Reshaping a minibinder for a Sphingobium DUF3168 protein

A lysine near the end of the target chain marks this site, offering both a positive charge and a long hydrocarbon stem beside an exposed loop. The target is a DUF3168 domain-containing protein from Sphingobium, and the design is a helical minibinder of 69 residues.

Target sequence: MSISLLVQHINALVKADPALAAINPGLVNYGIPSKLPAIYIDAVTLDTNNRTNMTFNLVYATNKMAVTEFDTAQAILEALQESHAIIASRLTPRAEPEDNVSSWLIPCIFYASKLNP

Starting binder sequence: SLSPSEVLQQLLDAFENSEDPDPAKTARKAANQTALFVEDNRDEVDASPEAQRITELIYDKALDTMIAN

Modelled complex:
Amino acid sequence: MSISLLVQHINALVKADPALAAINPGLVNYGIPSKLPAIYIDAVTLDTNNRTNMTFNLVYATNKMAVTEFDTAQAILEALQESHAIIASRLTPRAEPEDNVSSWLIPCIFYASKLNP
Amino acid sequence: SLSPSEVLQQLLDAFENSEDPDPAKTARKAANQTALFVEDNRDEVDASPEAQRITELIYDKALDTMIAN
Repeated sequence: MSISLLVQHINALVKADPALAAINPGLVNYGIPSKLPAIYIDAVTLDTNNRTNMTFNLVYATNKMAVTEFDTAQAILEALQESHAIIASRLTPRAEPEDNVSSWLIPCIFYASKLNP
Repeated sequence: SLSPSEVLQQLLDAFENSEDPDPAKTARKAANQTALFVEDNRDEVDASPEAQRITELIYDKALDTMIAN
């Protein structure tokens, strides 16, 4: 199992959903990119004793501090939940008002074996 | 009160016995409910190999059901 399979899958999900593609038209970054709004991957963990999955965060980051950004983050979660290879259920807000950044974290589990059953 | 493994067994049973005609929707709901329970009870689930086993069984079955439908 490799991080490249995860990145390929997330890029495909973002590209396939017009709303997500509008937020992040390029490739998904590892870590927060300089241009916001964006969707990026963070905190990838692989358990060497359990090679069946990876855990990671998918993060929606924006300069808008408005409550309406919850609706955008919810739509991203719902798109992840359409994937046959991802388990995701929680949306965690993280605000950094001194930096004018609002982030919404989605903790995820990725099962590469479910891409090609 | 129910142990973590007993709650997860109830989630598995509800998934397997669902009368909803949409199996992919049922599977997605089961996976989502399971993930929420695990996050809310992380320490107890991590301490329970049986809870971990049932969690992985729910995820495996749910993802396979979504693939099939």

All structures and outcomes here come from computation, and none from experiment.

At the start, the binder's second helix runs past the target's Gln81, Glu82, Ser89 and Arg90. Its third helix covers the target's His84, Ile87, Ile109 and Tyr111, along with that lysine, Lys114. Each variant is compared with the parent sequence, meaning the best design so far, and its replacements are carried forward only if it improves on that design.

Do A31M and A62G together make this a weaker binder? Yes, it is predicted to be weaker. Binder Ala31, in helix 2, only grazes target Ile87, and binder Ala62, in helix 3, has no lasting contact. The variant cannot be placed reliably on the target. Methionine may crowd the interface or glycine may loosen its helix, but the pair does not separate these possibilities.

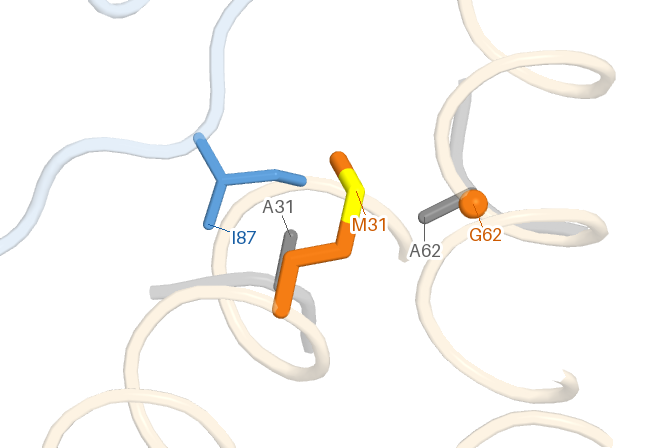
A31M and A62G are shown with target Ile87, with old side chains in gray, new ones in orange and target residues in blue. Throughout, dashed lines are the polar contacts of just the one model drawn; the text follows the consensus of the predictions, so the two can differ.

Does T65I leave binding intact? No, it impairs predicted binding. Neither threonine nor isoleucine at this helix 3 position holds a contact with the target. Elsewhere, binder Arg28 loses its salt bridge to target Glu82, but the contacts do not explain how the replacement would cause that.

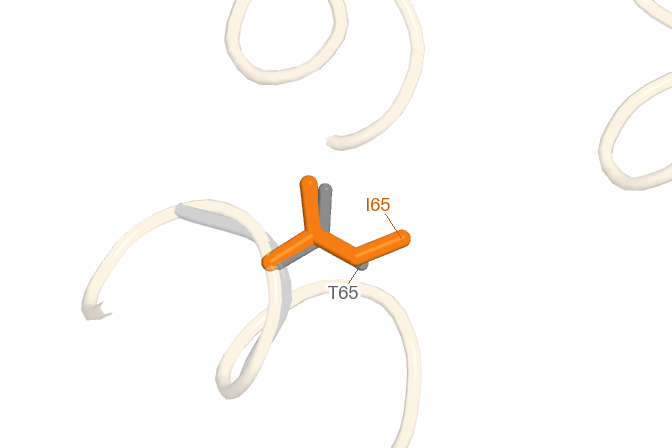
T65I is shown with no target residue near enough to be drawn.

Is the pair E56D and I67S bad news for binding? Yes, modelled binding suffers. In helix 3, binder Glu56 hydrogen bonds to target Tyr111, which the shorter aspartate hardly reaches. Binder Ile67 rests against target His84, Lys114 and Pro117, whereas serine keeps only His84. Binder Asn32 gains a contact with target Ser89, but lost reach at either replaced position probably outweighs it.

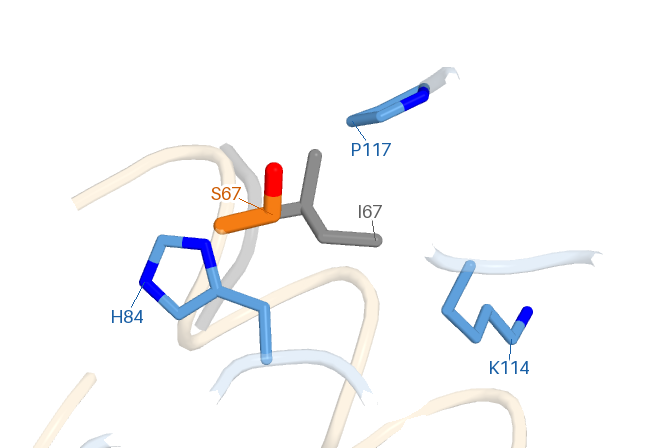
I67S is shown with target His84, Lys114 and Pro117.

Compared with the parent sequence, does A35H improve binding? Yes, predicted binding improves greatly. Binder Ala35, in helix 2, merely brushes target Ile87 and Ser89. Histidine settles against target Ile87, Ala88, Ser89 and Ile109, and hydrogen bonds to both the backbone and the side chain of Ser89. Its flat ring appears to fill space that alanine leaves empty while bringing nitrogens to the loop's polar groups. This variant becomes the parent sequence.

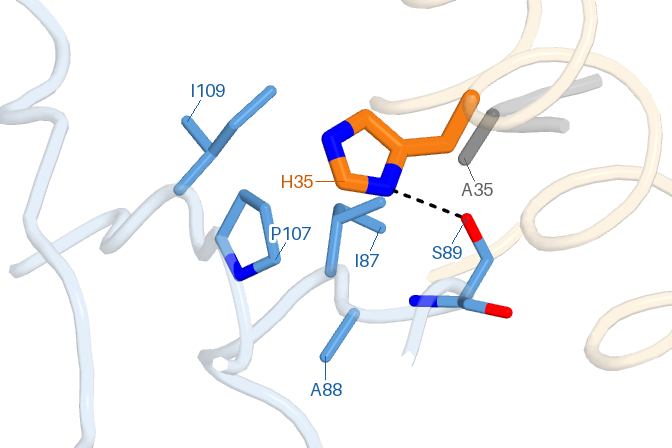
A35H is shown with target Ile87, Ala88, Ser89, Pro107 and Ile109.

What is the expected outcome of D60Y with I67T? Probably much diminished binding. Binder Asp60, in helix 3, forms a salt bridge with target Lys114; tyrosine lies against that lysine and target Tyr111 but has no charge to offer. Threonine at binder position 67 keeps target Pro117 and lets go of His84 and Lys114. Lost charge pairing and reduced nonpolar cover could both contribute.

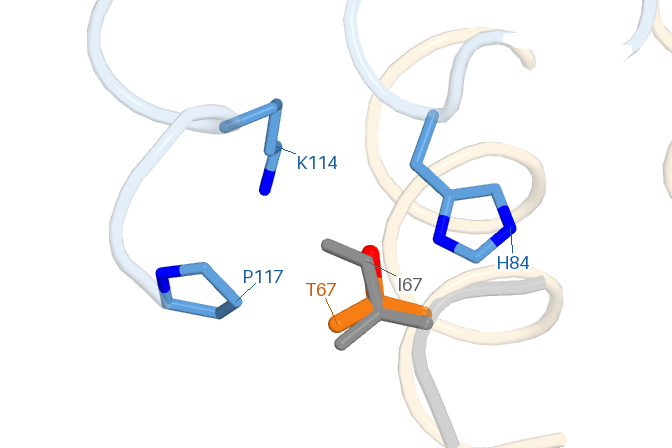
I67T is shown with target His84, Lys114 and Pro117.

Does D40Q make this a weaker binder? Yes, weaker by prediction. Binder Asp40, in helix 2, forms a salt bridge with target Arg90, while glutamine finds no stable partner on the target. As this is the only replacement, it suggests that a neutral amide cannot stand in for the negative charge.

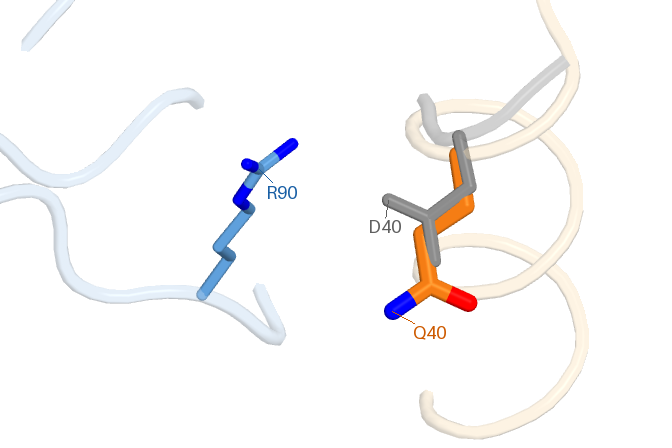
D40Q is shown with target Arg90.

Do D40H and D64W leave binding intact? No, they are predicted to impair it severely. In the parent sequence, binder Asp40 pairs with target Arg90 and binder Asp64 with target Lys114. The variant has no dependable bound arrangement, so its contacts are unknown. Removing an acid from each contacting helix is a plausible cause, and the bulk of tryptophan may add to it.

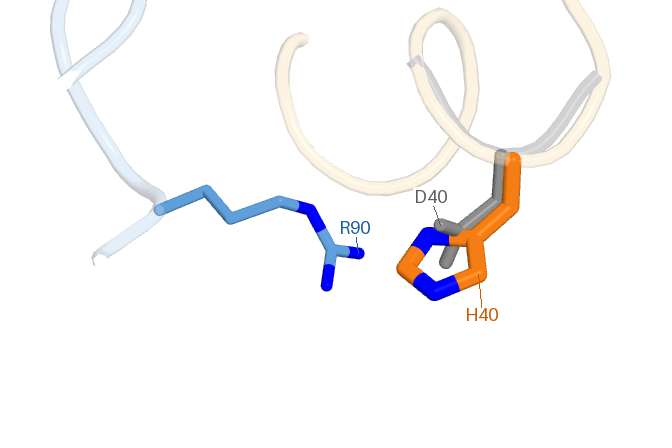
D40H is shown with target Arg90, with the variant overlaid on the earlier design's pose.

Does combining L63M and M66E spell trouble for binding? Yes, computed binding suffers badly. Binder Leu63, in helix 3, nestles among target His84, Ile87, Tyr111 and Lys114, and binder Met66 leans on the same histidine. No trustworthy placement emerges for the variant. A flexible methionine may fill leucine's space poorly, or glutamate may be unwelcome near target Glu82.

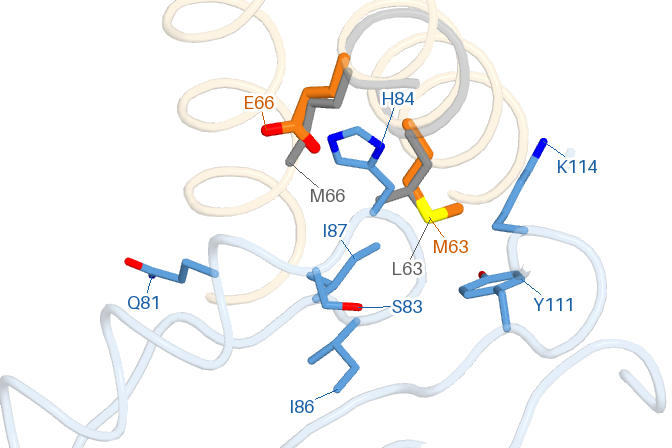
L63M and M66E are shown with target residues including His84, Ile87, Tyr111 and Lys114.

Set beside the parent sequence, does the E56N variant bind better? No, predicted binding declines. The hydrogen bond from binder Glu56 to target Tyr111 gives way to a glancing contact. Asparagine, like the aspartate tried earlier, is one carbon shorter than glutamate, so reach seems to matter here.

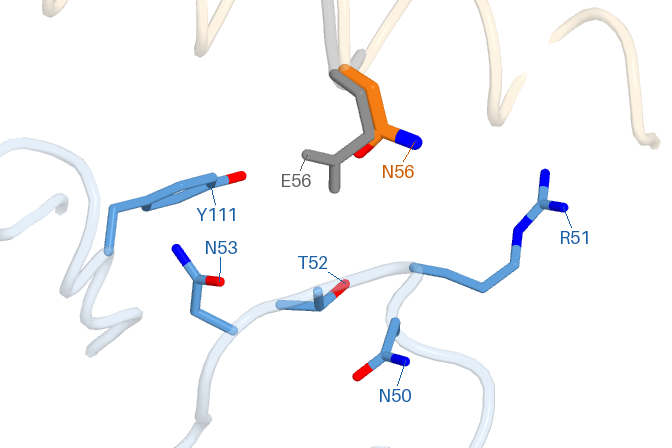
E56N is shown with target Asn50, Arg51, Thr52, Asn53 and Tyr111.

What should be expected of N32S with L36N? Probably improved binding. In helix 2, binder Asn32 by now only skims target Gln81, Ala88 and Ser89, while the smaller serine sits against Ser89. Binder Leu36 lies on target Ser89 and Arg90 and hydrogen bonds to Ser89 through its own backbone. Asparagine keeps that bond and adds backbone and side-chain hydrogen bonds to Arg90.

Binder Glu39 also comes to rest on target Arg90, and binder Met66 on target Glu82, although binder Arg28 loses a hydrogen bond to the backbone of target Gln81. Compact polar side chains seem to suit this polar stretch of loop, but neither replacement can take the credit alone. Both enter the parent sequence, joining His35.

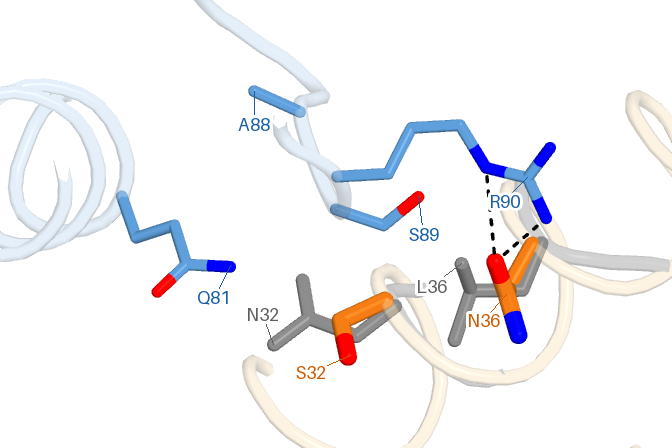
L36N and N32S are shown with target Gln81, Ala88, Ser89 and Arg90.

Does L63Y make this a weaker binder? Yes, it is predicted to be far weaker. Binder Leu63 fits between target His84, Ile87, Tyr111 and Lys114, and with tyrosine there the binder has no convincing position on the target. The space is probably too tight for a large, rigid ring tipped with a hydroxyl.

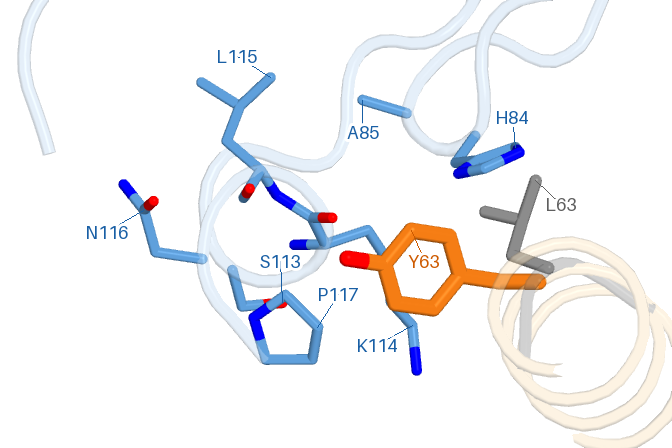
L63Y is shown with target residues including His84, Lys114 and Pro117, with the variant overlaid on the earlier design's pose.

Does binding stay intact with N36D and M66I? No, modelled binding is greatly impaired. Binder Asn36 hydrogen bonds to target Ser89 and Arg90, and binder Met66 lies along target Glu82 and His84. The variant's placement is too uncertain to reveal new contacts. Aspartate might seem a natural partner for arginine, but it lacks asparagine's hydrogen-bond donor, and isoleucine branches near the backbone and reaches less far than methionine. Either could be responsible.

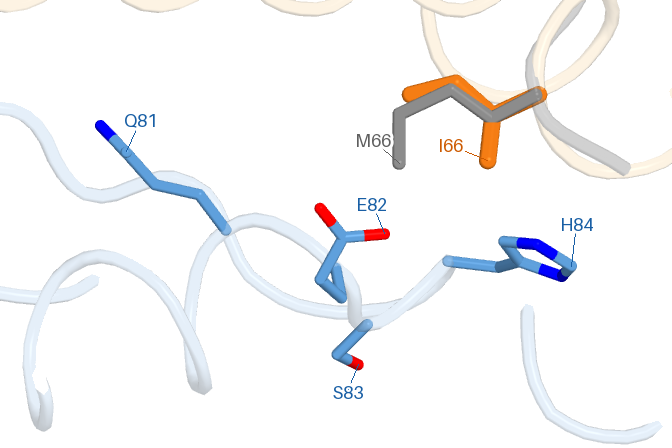
M66I is shown with target Gln81, Glu82, Ser83 and His84, with the variant overlaid on the earlier design's pose.

Are A31Q and E56P bad news for binding? Yes, predicted binding falls sharply. Binder Ala31 sits just within reach of target Ile87, and binder Glu56 bonds to target Tyr111; the variant yields no reliable complex. Proline cannot make that hydrogen bond and may distort helix 3. Glutamine, like methionine before it, may be too large for position 31, though neither is tested alone.

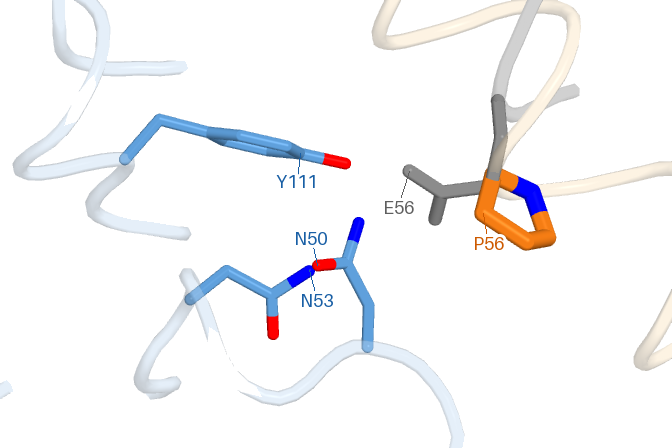
E56P is shown with target Asn50, Asn53 and Tyr111.

Relative to the parent sequence, do H35K and D64E improve binding? No, computed binding declines steeply. Binder His35 fits against the target from Ile87 to Ser89 and at Ile109, while binder Asp64 pairs with target Lys114. Where the variant would sit is unclear. Lysine probably cannot reproduce the ring's shape and hydrogen bonding, but the longer acid at position 64 may share the blame despite keeping its charge.

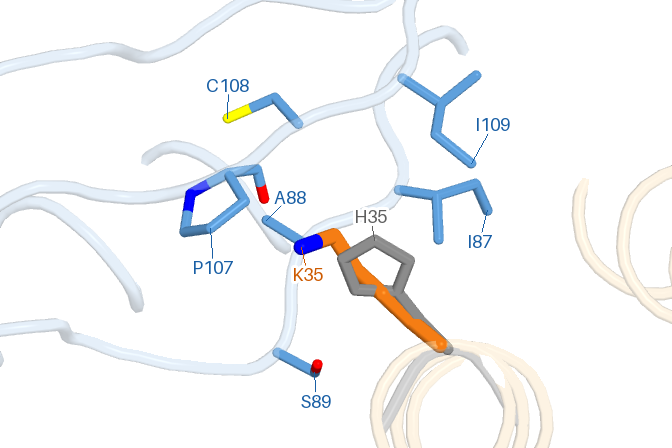
H35K is shown with target residues including Ile87, Ser89 and Ile109, with the variant overlaid on the earlier design's pose.

What is the expected binding outcome of R28K? Probably about unchanged. Binder Arg28, in helix 2, both lies against target Glu82 and forms a salt bridge with it. Lysine keeps the salt bridge without the close packing, which suggests that positive charge is the main requirement. With no clear gain, the parent sequence keeps arginine.

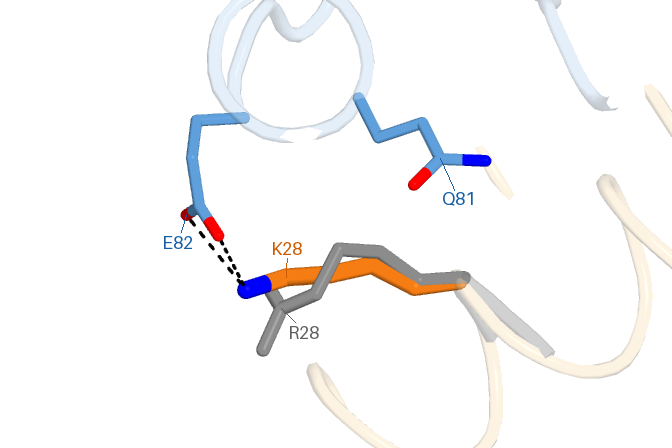
R28K is shown with target Gln81 and Glu82.

Do S32K and L63G make this a weaker binder? Yes, much weaker in the prediction. Binder Ser32 touches target Ser89, whereas lysine meets target Ile87. Glycine at binder position 63 gives up leucine's snug fit and only brushes target Thr52 and Tyr111.

The whole binder shifts. Its Arg28 leaves target Glu82 for Ile87, and its His35 trades target Ile87 and Ala88 for Cys108 and the backbone of Pro107. Losing the leucine anchor may permit this slide, although the long lysine could also push it along.

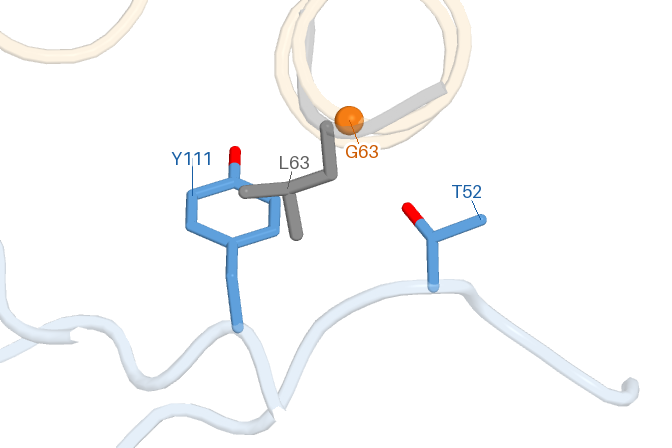
L63G is shown with target Thr52 and Tyr111, with the old binder overlaid on the new pose.

Does N36Y leave binding intact? No, it is predicted to impair binding. Tyrosine keeps the binder's backbone hydrogen bond to target Ser89 and rests on Ser89 and Arg90, much as the original leucine does, but loses asparagine's hydrogen bonds to Arg90. This part of the target appears to reward hydrogen bonding more than bulk.

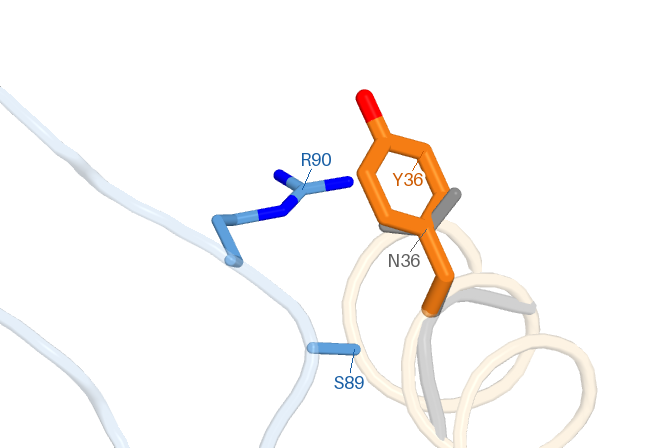
N36Y is shown with target Ser89 and Arg90.

The best design overall carries N32S, A35H and L36N. It is predicted to bind far better than the starting design, and its interface is modelled with confidence.

Final binder sequence: SLSPSEVLQQLLDAFENSEDPDPAKTARKAASQTHNFVEDNRDEVDASPEAQRITELIYDKALDTMIAN

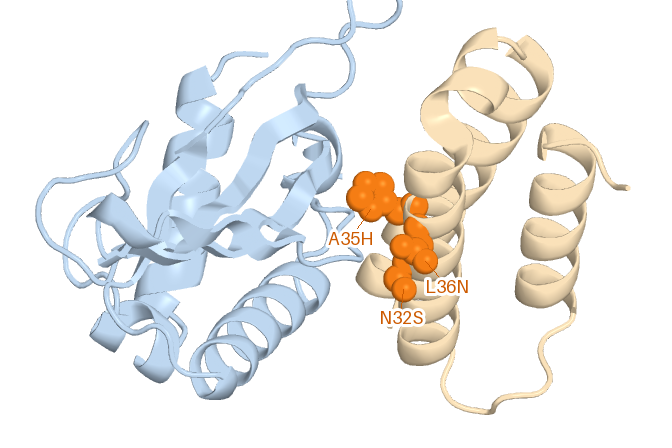
The final complex is shown with the target in pale blue, the binder in pale orange and the side chains that differ from the start as orange spheres.

Along binder helix 2, the predictions favor a close, polar fit to the target loop from Ile87 to Arg90. Histidine at position 35 has the clearest support, combining packing with hydrogen bonds to target Ser89. Serine at 32 and asparagine at 36 are favored as a pair. Complementary charges flank them, with arginine or lysine at 28 for target Glu82 and aspartate at 40 for target Arg90.

Along binder helix 3, they favor leucine at 63, among target His84, Ile87, Tyr111 and Lys114, and a glutamate at 56 long enough to reach Tyr111. The best design also keeps nonpolar Met66 and Ile67 against target His84, and Asp60 and Asp64 beside target Lys114, though the evidence for these comes only from paired replacements. Binder Tyr59 covers target Ile87, Ile109 and Tyr111 but is never varied.

The predictions argue against putting tyrosine at binder position 63 or 36, shortening the side chain at 56, neutralizing 40, or placing isoleucine at 65. With less certainty, they also discourage enlarging Ala31 and introducing glycine or proline into helix 3.